Designing an antibody Fv against a mung bean lipid transfer protein

A surface that mixes isoleucines and prolines with arginines and exposed backbone poses a divided chemical problem. A binder must cover the nonpolar parts while finding partners for the polar groups it cuts off from water. The site considered here was such a surface, on phosphatidylglycerol/phosphatidylinositol transfer protein DDB_G0282179 isoform X2 from Vigna radiata var. radiata. All structures and effects on binding were computational predictions, and none was measured.

The target sequence, possibly one domain of the protein: MEILSSKFFFFSTLCLLCAFTNAAEIRYCDENADYEVSVKGVEISPDPPVRGQPVTMSIDANTVDKLSNAKLVIGVVISGAYIPIETHDLCEVTSCPVSGGDFVITYSPVLFQIYPPARYTVQMKLLDGNNQLTCFEFDFTLALTWVV

The starting heavy-chain and light-chain variable domains: VH: EVQLQESGPSLVKPSQTLSLTCSVTGDSVTSSDWSWIRKFPGNKLEYMGYIFPNGYTVYHPSLKSRISITRDTSKNQYYLQLNSVTTEDTATYYCASNEWDVWGAGTTVTVSS VL: DIVLTQSPATLSVTPGDSVSLSCRASQSVEEFLHWYQQKSHESPRLLIKYASTLASGIPSRFSGSGSGTDFTLSINSVETEDFGMYFCQQFDMGELTFGGGTKLEIK

The predicted pose of the binder on its target:
Amino acid sequence: MEILSSKFFFFSTLCLLCAFTNAAEIRYCDENADYEVSVKGVEISPDPPVRGQPVTMSIDANTVDKLSNAKLVIGVVISGAYIPIETHDLCEVTSCPVSGGDFVITYSPVLFQIYPPARYTVQMKLLDGNNQLTCFEFDFTLALTWVV
Amino acid sequence: EVQLQESGPSLVKPSQTLSLTCSVTGDSVTSSDWSWIRKFPGNKLEYMGYIFPNGYTVYHPSLKSRISITRDTSKNQYYLQLNSVTTEDTATYYCASNEWDVWGAGTTVTVSS
Amino acid sequence: DIVLTQSPATLSVTPGDSVSLSCRASQSVEEFLHWYQQKSHESPRLLIKYASTLASGIPSRFSGSGSGTDFTLSINSVETEDFGMYFCQQFDMGELTFGGGTKLEIK
């Protein structure tokens, strides 16, 4: 029993290390807010994203309450101003209805196709009518990959 | 091949509105972001602002209260409007592509009584 | 606001000399720095993009180097057509700023 548990534990630890991913460091728009939705991480693939290539964002989140009518709003923050870029019904980017607990948003942004390579601050909001369920930001670099 | 051409008045009186047009050929005005940049006497360049593919704009903070950048997709043009001009707005005005690799020829605007 | 400081303000050289122009940013802009040439009565001409990539149609005597805060434009064997103004420009975090320029003039 102990020998099998040790081998299984070692295998589980090794698999966790093998599955390690590059999650973007997020910060909430208001660190003191009691958001109904918490964000555990954002994974961007490829990282860094490359202009003109497909990009996927995976957002690991948790909700206290069921969600069914929320909207995901994505924008950039430039010179202190928020510029909204895209809005999606939540059910277009995750399986609905979202029961309480963990869920994943999978989203392929258009903004990476047409913007100049640079660093950007992305701000994402999850809105249910006038209720802001969460608001968080992260920085990313849009890279240039063409080689002479 | 993308080409940009500015047009508008060469002389504007103080307190009036400066209006310029950039005509875009070789690309759609909605497929990229497009800039207005000016060069003052004395060779100082200033970014004025740009318009995103979705129509949202970003402006230099010093100009935010009096600048407007708009576009007309049917004419494939974008526009600069600068209100309440003074002699300090005398400059050569350029339109430029989203990676600033293509610039118009520039149009010199003098603000004078 | 990110400030770009170019030095020297004026550089006097003889054709055939090799020169370096400096651009310093007030905070890191990674590789998102670009170089332009502007001759009298002409539009700016993009020379170097993203710190070190030669723009299309630019002669190979031009090169760029650096990252972060310190950037250099180099001209190997200056030709008479190279005299004029040189500007650095950054676009990072959605901000766009220009340096004050370096004038390259004949000695």

Numbering ran sequentially along each chain, without any antibody numbering scheme. Each trial made a replacement in the working design, meaning the best so far, and was compared with it.

The first trial was light-chain Asp92Trp, in the CDR-L3 loop. The aspartate had lain against target Arg119, forming a salt bridge with its side chain and a hydrogen bond with its backbone. For this variant, predicted binding deteriorated, and the aspartate stayed. The complex could not be modeled with confidence, so the cause was uncertain, though lost charge pairing and added bulk were both plausible.

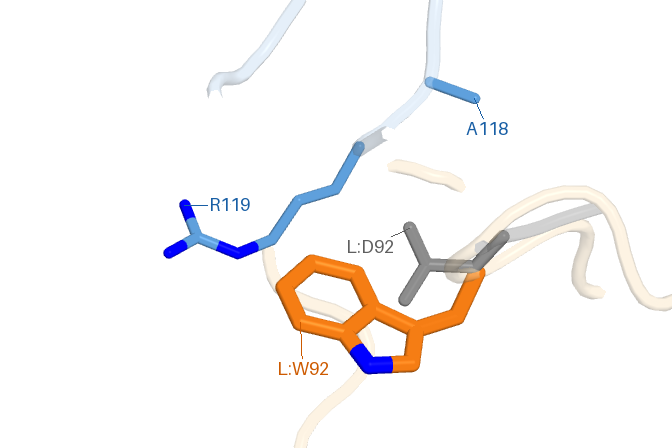
Light-chain Asp92Trp near target Ala118 and Arg119, with the old side chain gray, the new one orange and target residues blue. Only one of the repeated predictions is pictured each time, with dashes for its possible hydrogen bonds; some don't hold up in repeat predictions, and the text doesn't count them.

Light-chain Lys49Phe changed a framework residue that had rested against target Trp146. Computed affinity fell steeply relative to the working design, and the lysine was retained. No reliable bound arrangement emerged to explain why. Offering an aromatic partner to a nearby tryptophan was evidently not enough.

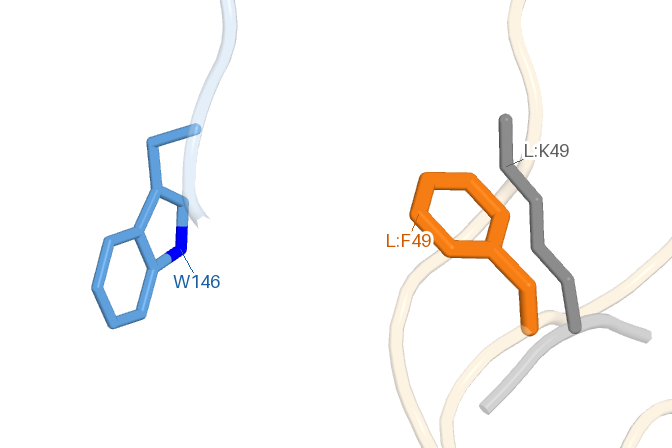
Light-chain Lys49Phe beside target Trp146.

Light-chain Phe32Trp enlarged a CDR-L1 ring that had covered target Pro117, Ala118 and Thr141. As modeled, it appeared to impair binding and was set aside. Its placement on the target was uncertain, so a poor fit of the larger indole ring remained only a possibility.

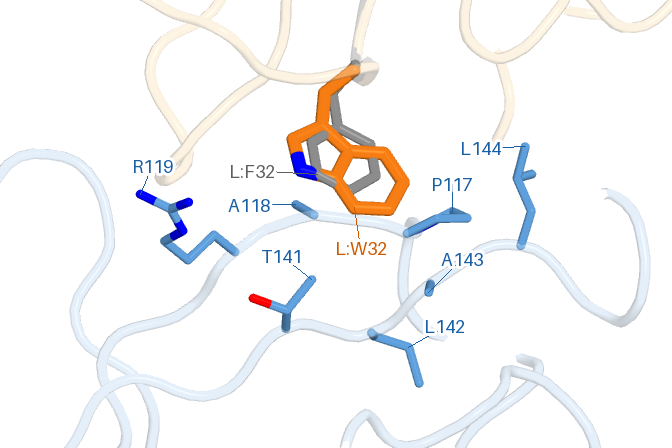
Light-chain Phe32Trp with target Pro117, Ala118, Thr141 and Leu144.

Light-chain Phe32Leu exchanged the same ring, with the same contacts, for a branched aliphatic side chain. Predicted engagement of the target waned sharply, and phenylalanine remained. Again there was no dependable structure to inspect, but the result suggested that hydrophobicity alone did not satisfy this position.

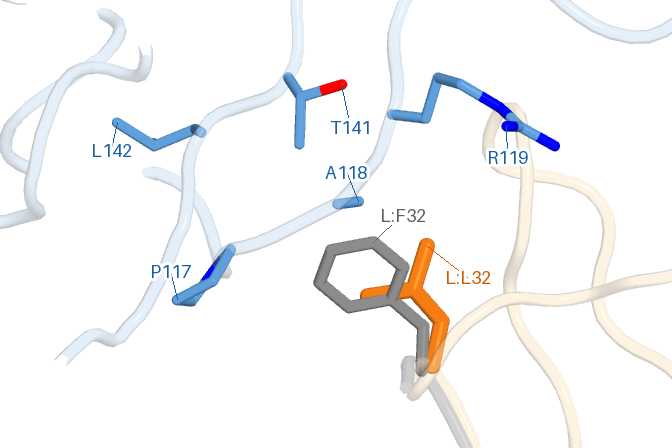
Light-chain Phe32Leu with target Pro117, Ala118 and Thr141.

Heavy-chain Asp33Phe altered a CDR-H1 residue that had only grazed target Ile114 and Pro116. Its computed effect was to strengthen binding, and it entered the working design. The new ring packed against target Pro116. A carboxylate is costly to bury beside nonpolar groups, whereas an aromatic face sits well against a proline ring, so the replacement probably removed a mismatch while adding useful contact.

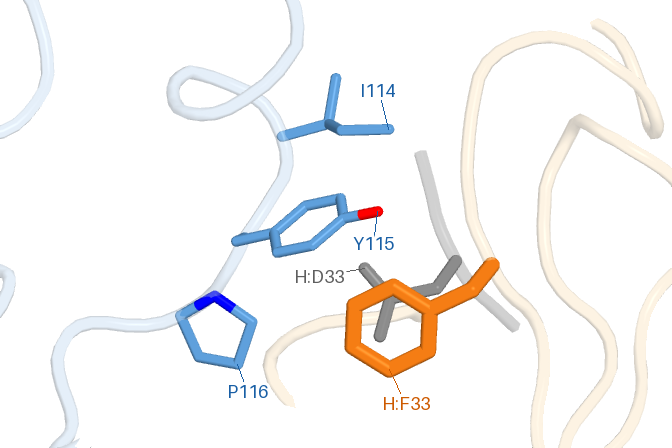
Heavy-chain Asp33Phe beside target Ile114, Tyr115 and Pro116.

Light-chain Phe91Pro replaced a CDR-L3 ring that had pressed on target Ala118. Binding was predicted to deteriorate, and the replacement was dropped. Proline scarcely reached that alanine. Light-chain Met93 lost its backbone hydrogen bond and packing with target Arg119 and met target Ile78 instead. Light-chain Gly94 gained a hydrogen bond to target Ser79, and heavy-chain Phe33 reached target Tyr115. Proline's restricted backbone may have reshaped the loop at a cost these gains did not repay.

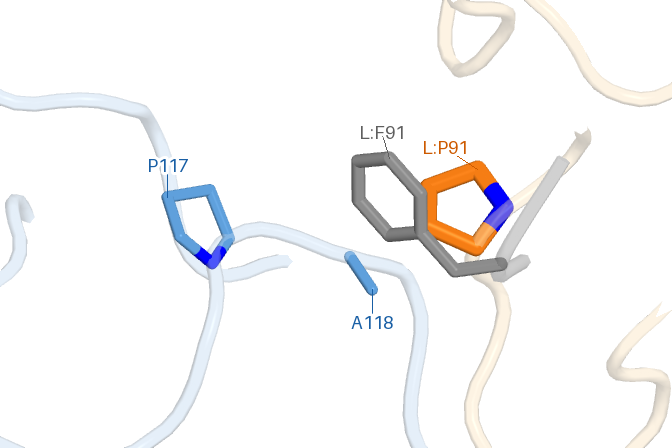
Light-chain Phe91Pro near target Pro117 and Ala118.

Light-chain Phe32Asp put a carboxylate where the ring had met target Pro117, Ala118 and Thr141. Expected affinity fell far below that of the working design, which stood unchanged. The aspartate only brushed the proline and alanine, and light-chain Asp92 lost its packing against target Arg119. An unpaired charge beside this nonpolar patch was the likely liability.

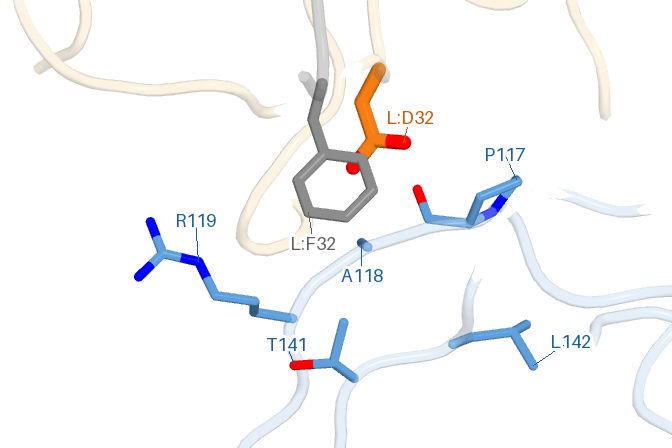
Light-chain Phe32Asp with target Pro117, Ala118, Arg119 and Thr141.

Heavy-chain Phe52Val shortened a CDR-H2 side chain that had nestled among target Ile78, Ile83, Ile85 and Tyr115. In the model it appeared to leave binding essentially unaffected, and it was not adopted. Valine made only glancing contact with target Ile83, and heavy-chain Val58 lost its packing there too. The contacts did not explain why so much could be given up so cheaply.

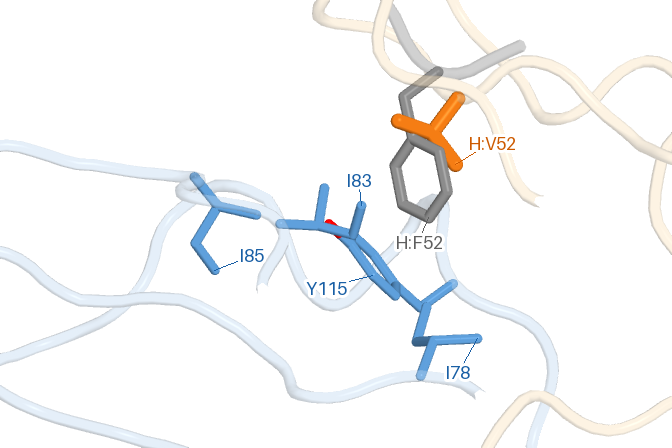
Heavy-chain Phe52Val with target Ile78, Ile83, Ile85 and Tyr115.

Light-chain Phe32Thr brought a small, neutral, polar residue to the ring's place over target Pro117, Ala118 and Thr141. Modeled engagement persisted about unchanged, so phenylalanine stayed. Threonine still packed against the alanine, and light-chain Tyr50 gained a hydrogen bond to the backbone of target Pro117. That bond may have offset the smaller contact surface.

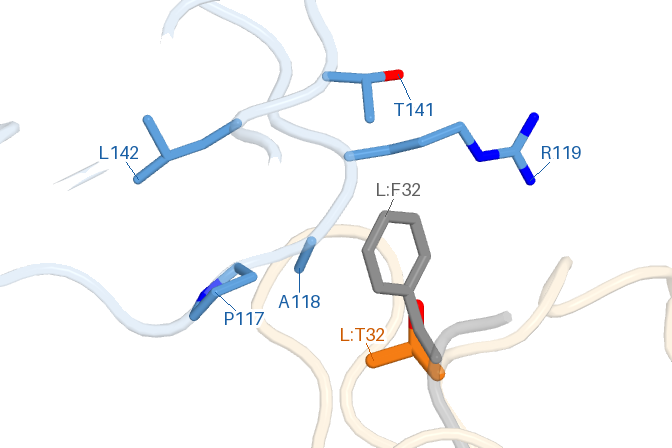
Light-chain Phe32Thr near target Pro117, Ala118 and Thr141.

Light-chain Met93Lys changed a CDR-L3 residue that had leaned on target Arg119 and shared a backbone-to-backbone hydrogen bond with it. The predicted effect was to leave binding much as it was, and the lysine was not carried forward. It preserved both interactions and added a salt bridge to target Asp139. Surface salt bridges often barely repay the cost of stripping water from their charges, which may have been the case here.

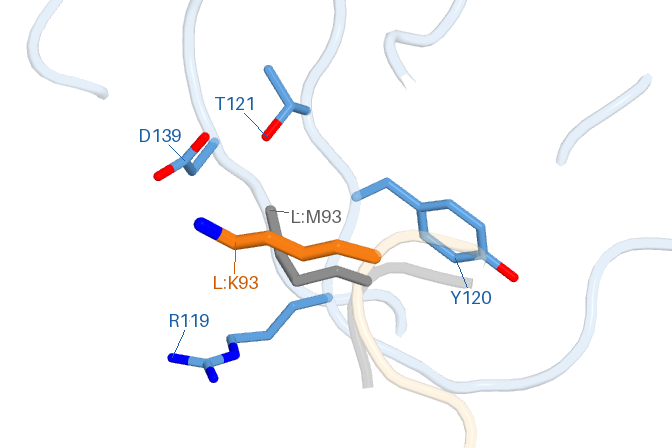
Light-chain Met93Lys with target Arg119, Tyr120, Thr121 and Asp139.

Light-chain Glu95Ser trimmed a CDR-L3 side chain that had lain against target Ser79. For this variant, computed binding deteriorated, and glutamate was kept. The new side chain hardly touched that target residue and was probably too short to maintain the contact, although the lost charge could also have mattered.

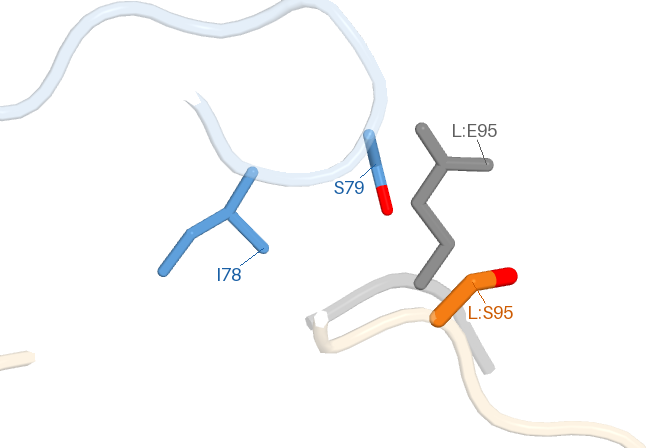
Light-chain Glu95Ser near target Ile78 and Ser79.

Light-chain Met93Tyr placed an aromatic ring where methionine had packed against target Arg119 and bonded to its backbone. Predicted affinity rose, and the tyrosine joined heavy-chain Phe33 in the working design. It kept those interactions, extended its packing to target Tyr120 and Asp139, and hydrogen-bonded to that aspartate, while heavy-chain Phe52 lost its packing on target Tyr115. Since lysine had reached the same aspartate without benefit, the ring's broader packing seemed the likelier source of the gain.

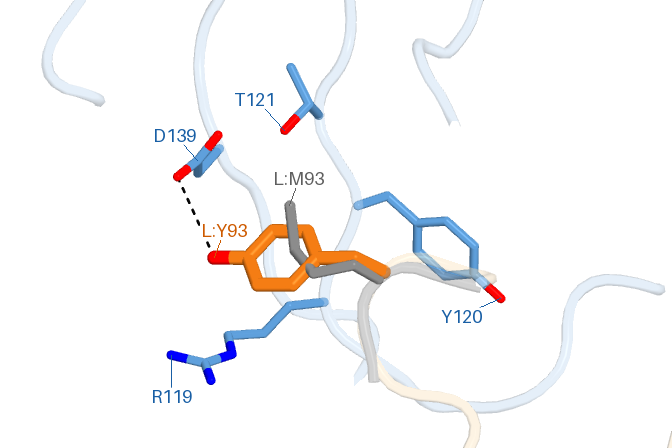
Light-chain Met93Tyr with target Arg119, Tyr120, Thr121 and Asp139.

Light-chain Tyr93Ala then cut that side chain, which had spanned target Arg119, Tyr120 and Asp139, back to a methyl group. As modeled, it appeared to impair binding severely, and tyrosine remained. Alanine held only the backbone hydrogen bond to target Arg119. Light-chain Asp92 lost its own bond to that backbone, light-chain Phe91 came away from target Ala118, and heavy-chain Glu99 from target Pro116. New packing of heavy-chain Phe52 on target Tyr115 and light-chain Phe32 on target Arg119 did not compensate. A large side chain here probably both supplied contact and steadied its neighbors.

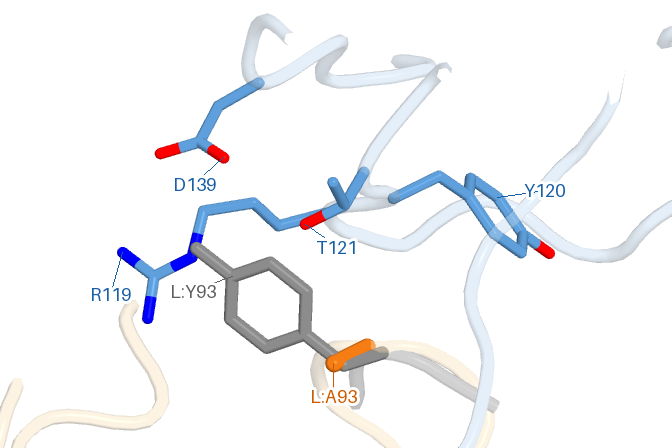
Light-chain Tyr93Ala beside target Arg119, Tyr120 and Asp139.

Light-chain Asp92Thr substituted a neutral residue of similar size for the aspartate that had gripped target Arg119 through packing, a hydrogen bond and a salt bridge. Computed engagement waned, and the aspartate was retained. Threonine made only a backbone-to-backbone hydrogen bond with the arginine, and light-chain Ser28 lost its bond to the same residue. Farther off, heavy-chain Phe52 traded target Val76 for Tyr115, and heavy-chain Glu99 stopped packing on target Pro116. With both a small and a large neutral residue disfavored, the negative charge was probably what mattered.

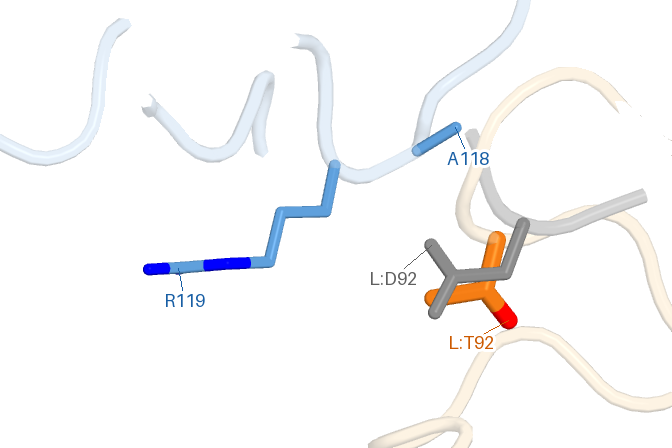
Light-chain Asp92Thr near target Ala118 and Arg119.

Light-chain Phe32Asn introduced an amide in place of the ring, which by then rested on target Pro117 and Ala118. Its expected effect was to leave binding about as it was, and the working design did not change. Asparagine packed against the alanine, light-chain Tyr50 again bonded to the backbone of target Pro117, and light-chain Phe91 gained contact with target Pro116 and Tyr120. As with threonine, neighbors seemed to make up for the missing ring. The contrast with the similarly sized aspartate pointed to charge as that residue's problem, though the two were tried in different working designs.

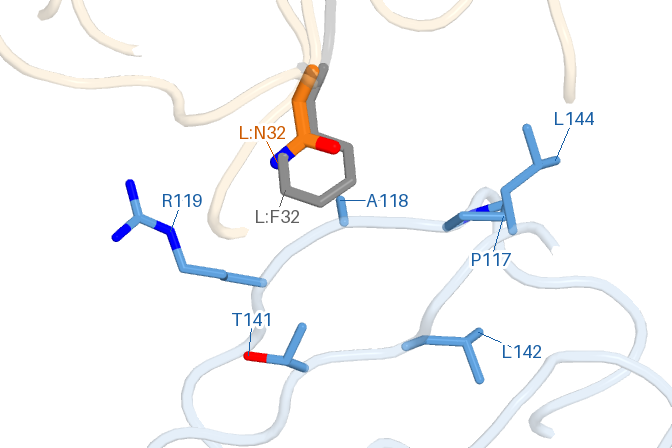
Light-chain Phe32Asn with target Pro117, Ala118, Thr141 and Leu144.

Heavy-chain Phe52Ile replaced the ring then lying among target Val76, Ile78, Ile83 and Ile85. Binding was predicted to persist roughly unchanged, and phenylalanine stayed. Isoleucine only skimmed target Ile83 and Tyr115. Light-chain Phe91 gained packing on target Pro116 and Tyr120, while light-chain Tyr93 lost its hydrogen bond to target Asp139. Together with the valine result, this suggested that the heavy-chain ring contributed less than its extensive contacts implied.

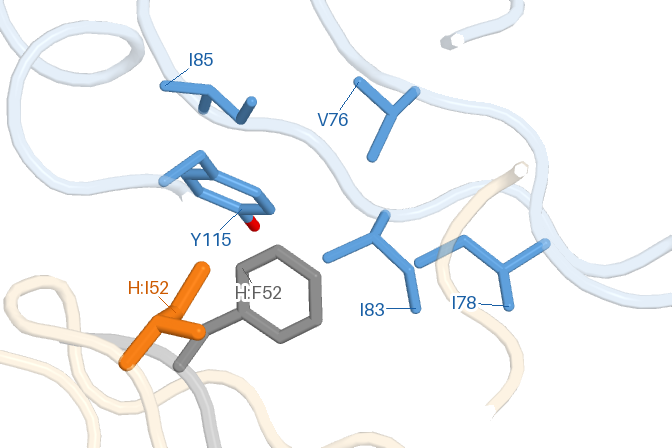
Heavy-chain Phe52Ile with target Val76, Ile78, Ile83, Ile85 and Tyr115.

Light-chain Glu95Pro changed a residue that by this stage hydrogen-bonded to the backbone of target Ser79. Modeled affinity fell sharply relative to the working design, and the replacement was rejected. The variant could not be placed reliably on the target. Like serine, proline lacked glutamate's reach and charge, and it may also have distorted CDR-L3.

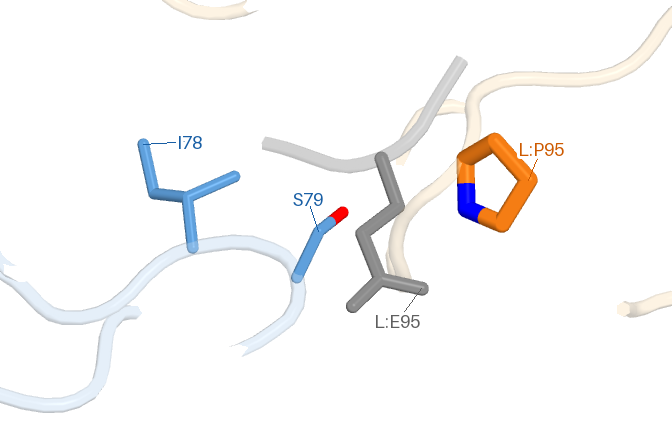
Light-chain Glu95Pro, laid onto the earlier design's pose, near target Ile78 and Ser79.

The best design overall was heavy-chain Asp33Phe/light-chain Met93Tyr. Its predicted binding was far better than that of the starting Fv, although its interface was modeled with only moderate confidence.

Its sequence: VH: EVQLQESGPSLVKPSQTLSLTCSVTGDSVTSSFWSWIRKFPGNKLEYMGYIFPNGYTVYHPSLKSRISITRDTSKNQYYLQLNSVTTEDTATYYCASNEWDVWGAGTTVTVSS VL: DIVLTQSPATLSVTPGDSVSLSCRASQSVEEFLHWYQQKSHESPRLLIKYASTLASGIPSRFSGSGSGTDFTLSINSVETEDFGMYFCQQFDYGELTFGGGTKLEIK

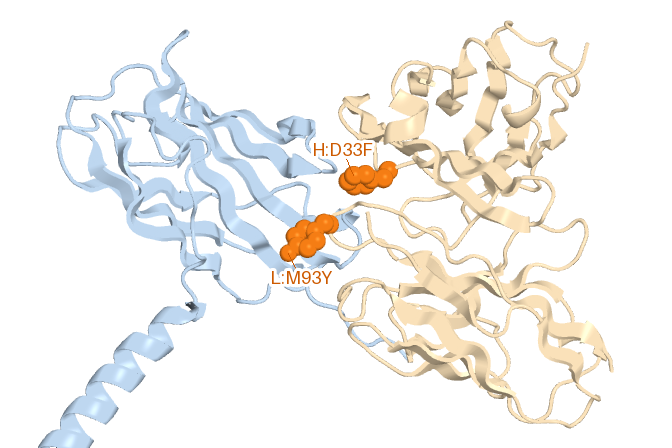
The whole final complex, with the target pale blue, the binder pale orange and the side chains that differ from the start as orange spheres.

Taken together, the predictions favored a binder that held the target stretch from Ile114 to Tyr120 with both chains. They favored phenylalanine over aspartate at heavy-chain position 33, facing target Ile114 and Pro116. In CDR-L3 they favored phenylalanine at light-chain position 91, aspartate at 92 to pair with target Arg119, tyrosine at 93 to cover that arginine and reach target Tyr120 and Asp139, and glutamate at 95 to reach target Ser79. Lysine was preferred to phenylalanine at light-chain position 49, for reasons the contacts left open.

The predictions were more permissive at heavy-chain position 52, which accepted smaller aliphatic residues, and selective at light-chain position 32, which accepted phenylalanine, threonine or asparagine. The choices they argued against were tryptophan, leucine or aspartate at that light-chain position and, along the same chain, a neutral residue at 92, a shortened side chain at 93 or 95, and proline at 91 or 95.